A binder for this site had to cover an oily surface with charges close at hand. The target, a polyhydroxyalkanoic acid system family protein from an unclassified Sphingomonas, presented methionine, leucine, isoleucine and phenylalanine side chains alongside arginine, lysine and glutamate. All structures and binding outcomes here were computed, and none was tested by experiment.

Target sequence: MTEPIRIDLPHQLGTAGARARVDGAMADIERRLPAAKLADRRWAGDTLFVTVEMMGQKLATRADIHDSRVHLEIELPAILALFASRIREKIAKEGPKLLA

Starting binder: SKLPPLNEDRMIFIAYVVGKRASKYLSEKETEETVKELREIYEKNKKEDAREVIEKFIKYVGKLKEKSEELYEILKKDLGGALSFHKWLYTD

The binder met the target mainly through its first and fourth helices. This sequence was the initial working design, and each candidate was compared with the working design of the moment.

The first candidate changed binder tryptophan 88 to aspartate, and its predicted hold on the target was far looser. The indole, on the fourth helix, had rested against target Ile87, Lys90 and Ile91, with a backbone hydrogen bond to Lys90. With aspartate, no reliable bound arrangement emerged. A short carboxylate presumably could not replace a broad ring over those nonpolar surfaces, even with a lysine nearby.

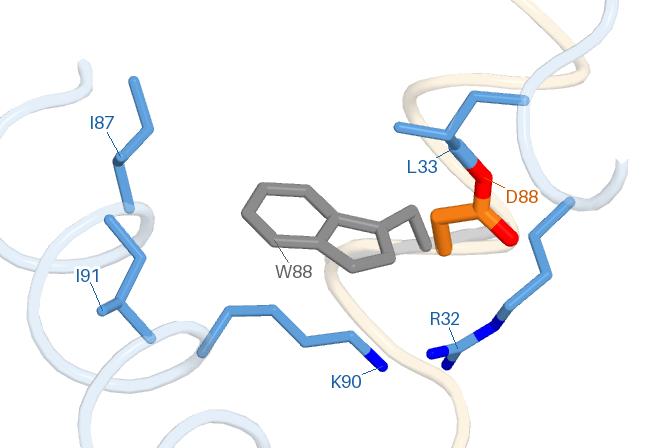
Binder tryptophan 88 to aspartate, with the old side chain gray, the new one orange, and target residues including Ile87, Lys90 and Ile91 blue. These views use one predicted model apiece and draw its polar contacts as dashes; the description keeps to bonds found in a majority of the models.

When binder aspartate 9 was changed to asparagine, modeled binding stayed about the same. Both side chains lay against target Phe83 from the first helix. They are similar in size, and the charge apparently mattered little here. The edit was not kept.

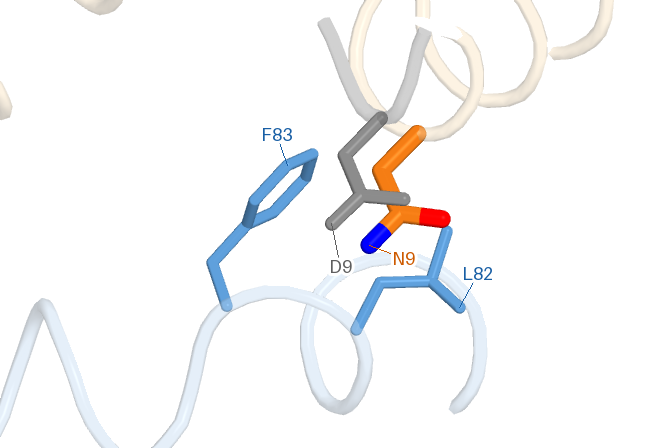
Binder aspartate 9 to asparagine, beside target Leu82 and Phe83.

I called binder phenylalanine 85 to asparagine a heavy loser for predicted binding. The ring had reached from the fourth helix to target Met54, Leu80, Phe83 and Ile87, and the candidate could not be docked with confidence. A small polar amide was probably a poor occupant for such greasy surroundings.

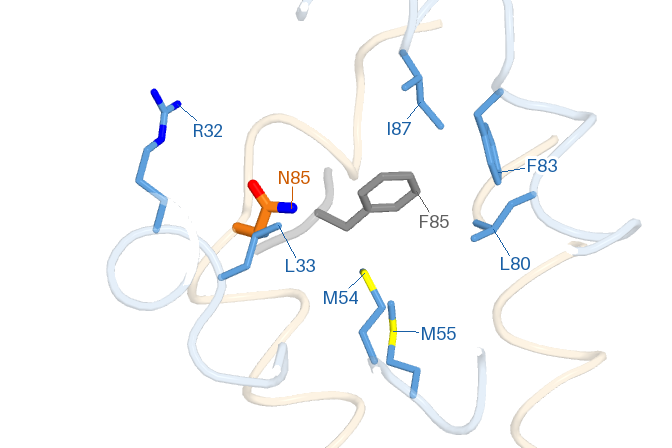
Binder phenylalanine 85 to asparagine, overlaid on the working design's pose near target Met54, Leu80, Phe83 and Ile87.

Binder valine 17 to arginine brought a large loss in computed affinity. The valine, on the first helix, had touched target Met55, while the arginine candidate had no trustworthy placement. A long, charged side chain likely fit badly where a compact one had met the methionine.

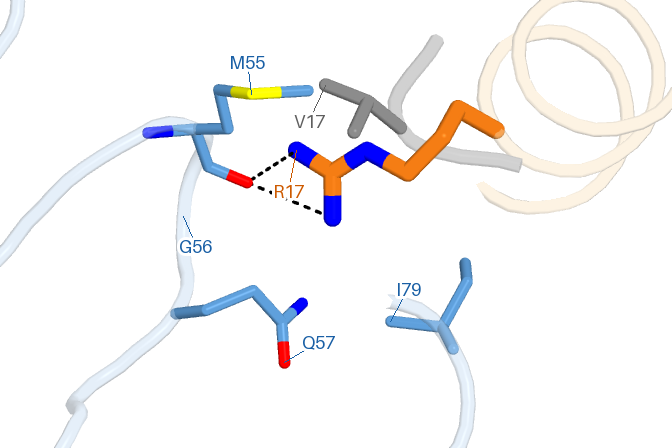
Binder valine 17 to arginine, with target Met55, Gly56, Gln57 and Ile79.

With binder alanine 82 changed to methionine, the predicted interaction was essentially unaffected. The longer side chain turned a glancing contact with target Met55 into real packing, and binder Phe85 also reached Met55. However, binder Val17 lost Met55, Phe85 lost target Ile87, and Trp88 lost target Ile91. The gains and losses seemed to cancel, and alanine stayed.

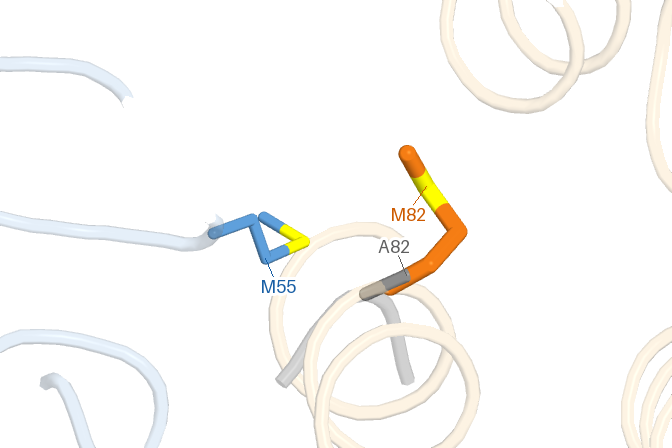
Binder alanine 82 to methionine, next to target Met55.

The next candidate tried binder phenylalanine 13 to isoleucine with phenylalanine 85 to leucine, and modeled binding dropped. Isoleucine kept target Ile79, Leu80 and Phe83 but no longer reached Met55. Leucine gave up the ring's packing and only grazed target Met54 and Met55. Shrinking both residues probably left the nonpolar surface underfilled, though their separate shares were unclear.

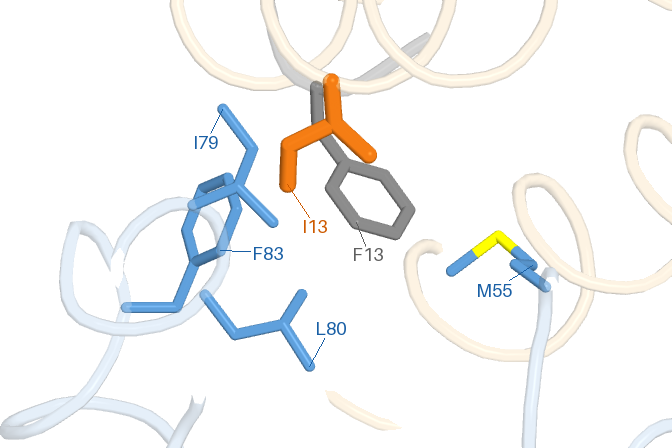
Binder phenylalanine 13 to isoleucine, among target Met55, Ile79, Leu80 and Phe83.

For binder aspartate 9 to asparagine together with tyrosine 42 to tryptophan, the predicted hold was firmer than the working design's. Asn9 still lay on target Phe83, and neither residue at position 42, on the second helix, made steady contact with the target. Binder Trp88 gained a hydrogen bond to target Glu94, and Phe85 exchanged target Ile87 for Met55. Since asparagine alone had been neutral, I inferred an indirect effect of Trp42 or of the pair, which the local contacts did not explain. Both edits entered the working design.

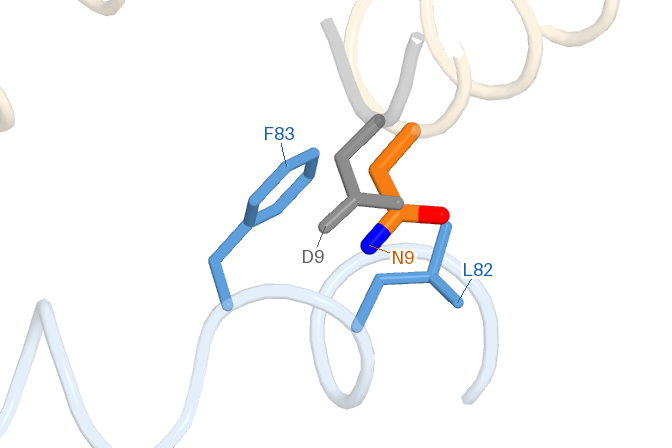
Binder aspartate 9 to asparagine, one edit of the pair, with target Leu82 and Phe83.

When binder aspartate 78 to isoleucine and tryptophan 88 to phenylalanine were applied, binding was expected to weaken sharply. Isoleucine, on the fourth helix, scarcely reached target Met55, where aspartate had packed. Phenylalanine retained target Leu33 and Lys90, including the backbone hydrogen bond, but lost Ile87. Lacking the indole NH, it also lost the bond to Glu94. Binder Ile12 and Val17 came away from the target as well. Either edit could have been responsible.

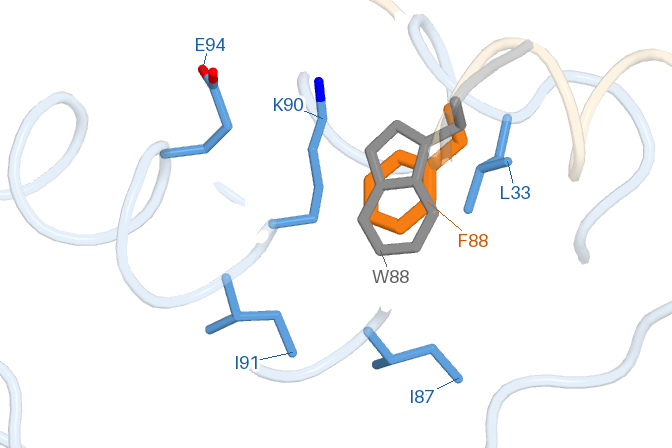
Binder tryptophan 88 to phenylalanine, with target Leu33, Ile87, Lys90, Ile91 and Glu94.

I rated binder asparagine 9 to isoleucine with tyrosine 16 to phenylalanine a major setback for predicted binding. Isoleucine added target Leu82 to the Phe83 contact, and phenylalanine stayed on target Ile79 from the first helix. Meanwhile binder Ile12 lost Leu82, and the bond from binder Trp88 to target Glu94 disappeared. Ile9 may merely have displaced its neighbor, although the missing tyrosine hydroxyl could also have mattered.

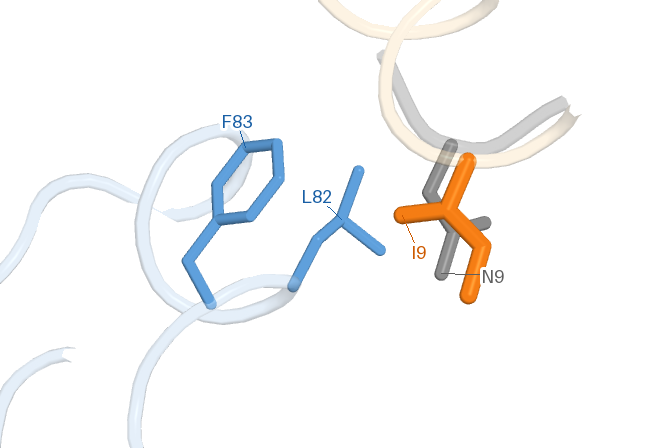
Binder asparagine 9 to isoleucine, beside target Leu82 and Phe83.

Binder aspartate 78 to threonine with glycine 81 to alanine gave a loss in computed affinity. On the fourth helix, the new alanine methyl settled against target Ala35 and Met55, which glycine had only skimmed, while threonine largely withdrew from Met55. Binder Ile12 again lost target Leu82, and Trp88 lost its bond to target Glu94. Filling one small gap apparently did not make up for these losses.

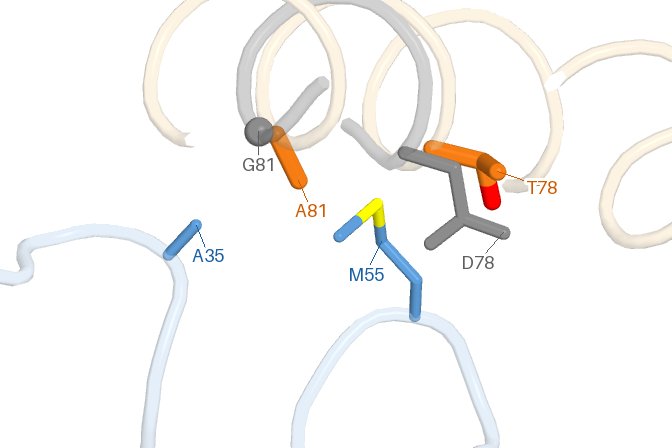
Binder aspartate 78 to threonine and glycine 81 to alanine, with target Ala35 and Met55.

With binder asparagine 7 to threonine and leucine 89 to lysine, the predicted interaction suffered badly. Asn7 sat in a loop without lasting target contact, whereas Leu89, on the fourth helix, had leaned on target Phe83 and Arg86. No convincing complex resulted. I suspected the lysine, which would bring positive charge toward the arginine, but it was never tested alone.

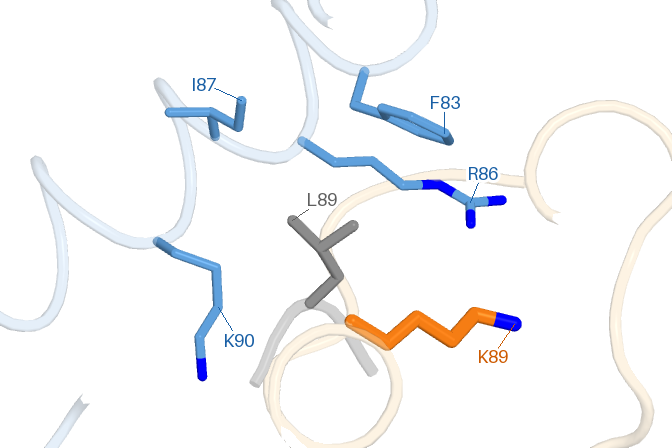
Binder leucine 89 to lysine, overlaid on the working design's pose near target Phe83, Arg86, Ile87 and Lys90.

Another candidate tried binder asparagine 9 to valine with isoleucine 12 to leucine, and modeled binding fell steeply. Valine touched target Leu82 and Phe83, but leucine only brushed Ile79 and Leu82, where isoleucine had packed against the latter. Binder Trp88 lost its bond to target Glu94, and binder Asp92 came close to that like-charged glutamate. The changes at both ends suggested that the whole binder had shifted unfavorably.

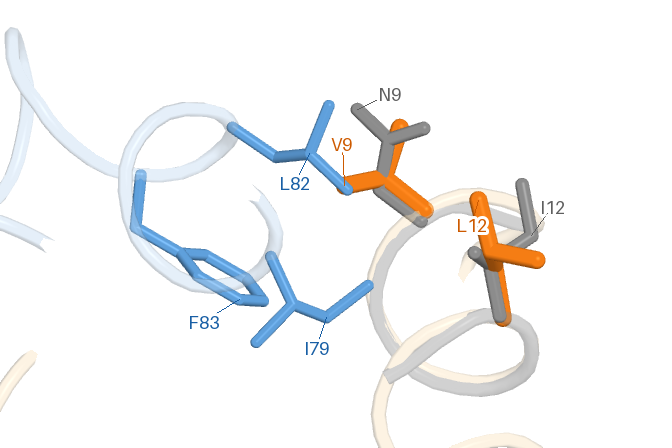
Binder asparagine 9 to valine and isoleucine 12 to leucine, with target Ile79, Leu82 and Phe83.

Judged against the working design, binder valine 17 to leucine had a looser predicted hold. Leucine kept target Met55, and binder Phe85 regained target Ile87. However, binder Asn9 and Leu89 both lost target Phe83, and Trp88 lost its bond to target Glu94. As with arginine, extra length at this position may have nudged the binder out of place.

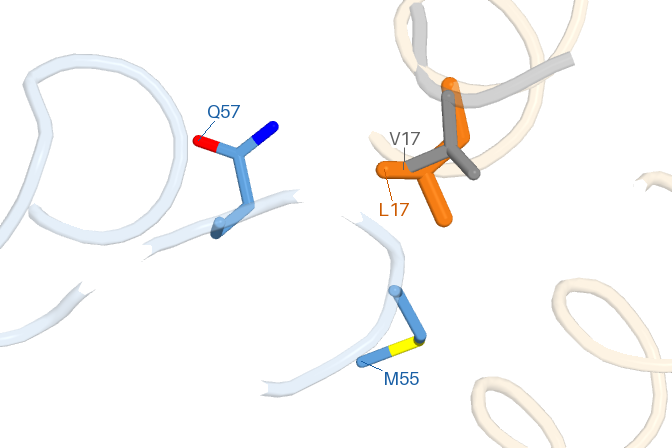
Binder valine 17 to leucine, beside target Met55 and Gln57.

When binder aspartate 78 alone was changed to phenylalanine, binding was expected to weaken greatly. The ring lay on target Met55 as aspartate had, and binder Phe85 picked up target Ile87. But binder Asn9, Ile12 and Val17 lost target Phe83, Leu82 and Met55 respectively, and binder Asp92 approached target Glu94. Bulk here may have pried the first helix away, although the smaller replacements left open a role for aspartate itself.

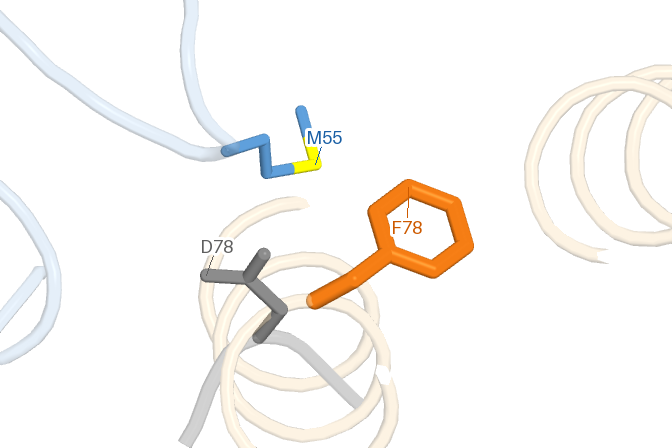
Binder aspartate 78 to phenylalanine, next to target Met55.

I called binder arginine 10 to leucine a big winner for predicted binding. The first-helix arginine had rested on target Phe83 while holding its positive charge near target Arg86. Leucine preserved the packing without that repulsion, the likeliest source of the gain. Binder Asn9 also began packing against target Leu82 and hydrogen bonding to its backbone, while binder Val17 and Phe85 let go of target Met55. Leu10 joined the working design.

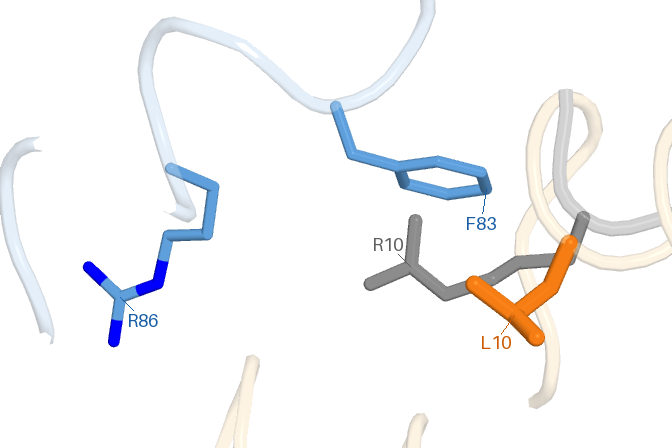
Binder arginine 10 to leucine, with target Phe83 and Arg86.

Binder phenylalanine 85 to leucine, now on its own, gave no real change in computed affinity. Leucine kept target Met54 but lost Leu80 and Phe83. Possibly in compensation, binder Phe13 reached target Gln57 and Val17 recovered target Met55. With Phe13 and Leu10 present, a sizable nonpolar side chain seemed to suffice without being aromatic. Phenylalanine was retained.

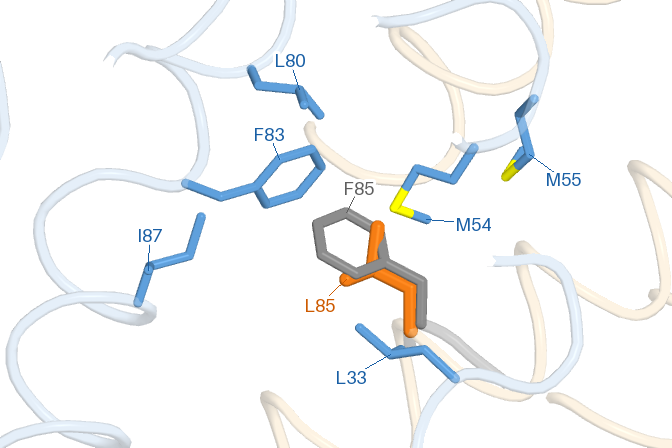
Binder phenylalanine 85 to leucine, among target Met54, Leu80 and Phe83.

With binder leucine 10 to isoleucine and phenylalanine 85 to histidine, the predicted interaction suffered severely. Leu10 had covered target Phe83, and Phe85 had met Met54, Leu80 and Phe83. The candidate yielded no dependable binding geometry. Polar histidine may have repeated the trouble seen with asparagine, but beta-branched isoleucine could also have disturbed the first helix.

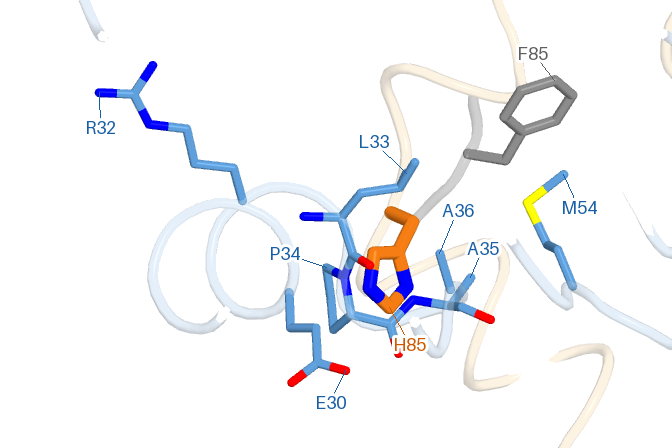
Binder phenylalanine 85 to histidine, overlaid on the working design's pose near target Leu33, Pro34, Ala35 and Met54.

The best design overall carried aspartate 9 to asparagine, arginine 10 to leucine and tyrosine 42 to tryptophan. It was predicted to bind far better than the start, with a confidently modeled interface.

Final binder: SKLPPLNENLMIFIAYVVGKRASKYLSEKETEETVKELREIWEKNKKEDAREVIEKFIKYVGKLKEKSEELYEILKKDLGGALSFHKWLYTD

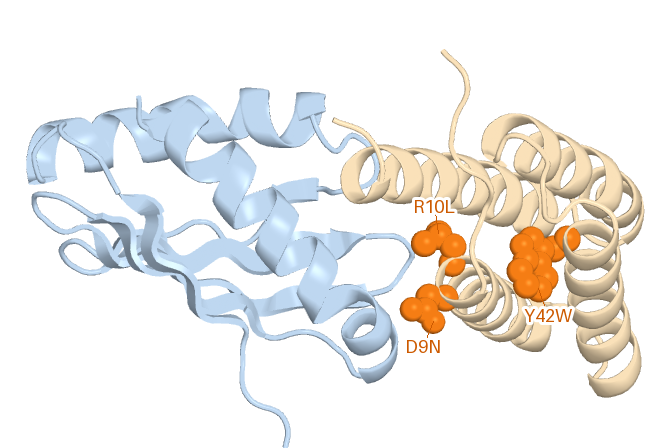
The whole final complex, with the target pale blue, the binder pale orange, and side chains that differ from the start as orange spheres.

The predictions favored a nonpolar cover around target Phe83, supplied by binder Leu10, Phe13, Phe85 and Leu89. Position 85 accepted phenylalanine or, in the final background, leucine. Tryptophan was favored at binder position 88, spanning target Leu33, Ile87, Lys90 and Ile91 while hydrogen bonding to Glu94. At the edges, binder Asn9 bonded to the backbone of target Leu82, Ile12 and Tyr16 covered target Leu82 and Ile79, and Asp92 formed a salt bridge with target Lys93. Binder Trp42 came with a gain but no steady contact.

The models argued against positive charge near target Arg86, polar side chains at binder position 85, and a small charged residue at 88. They also preferred the compact binder Val17 and Asp78 near target Met55 to every replacement tried. Added hydrophobic bulk there gave no predicted benefit, and it repeatedly came with lost contacts elsewhere.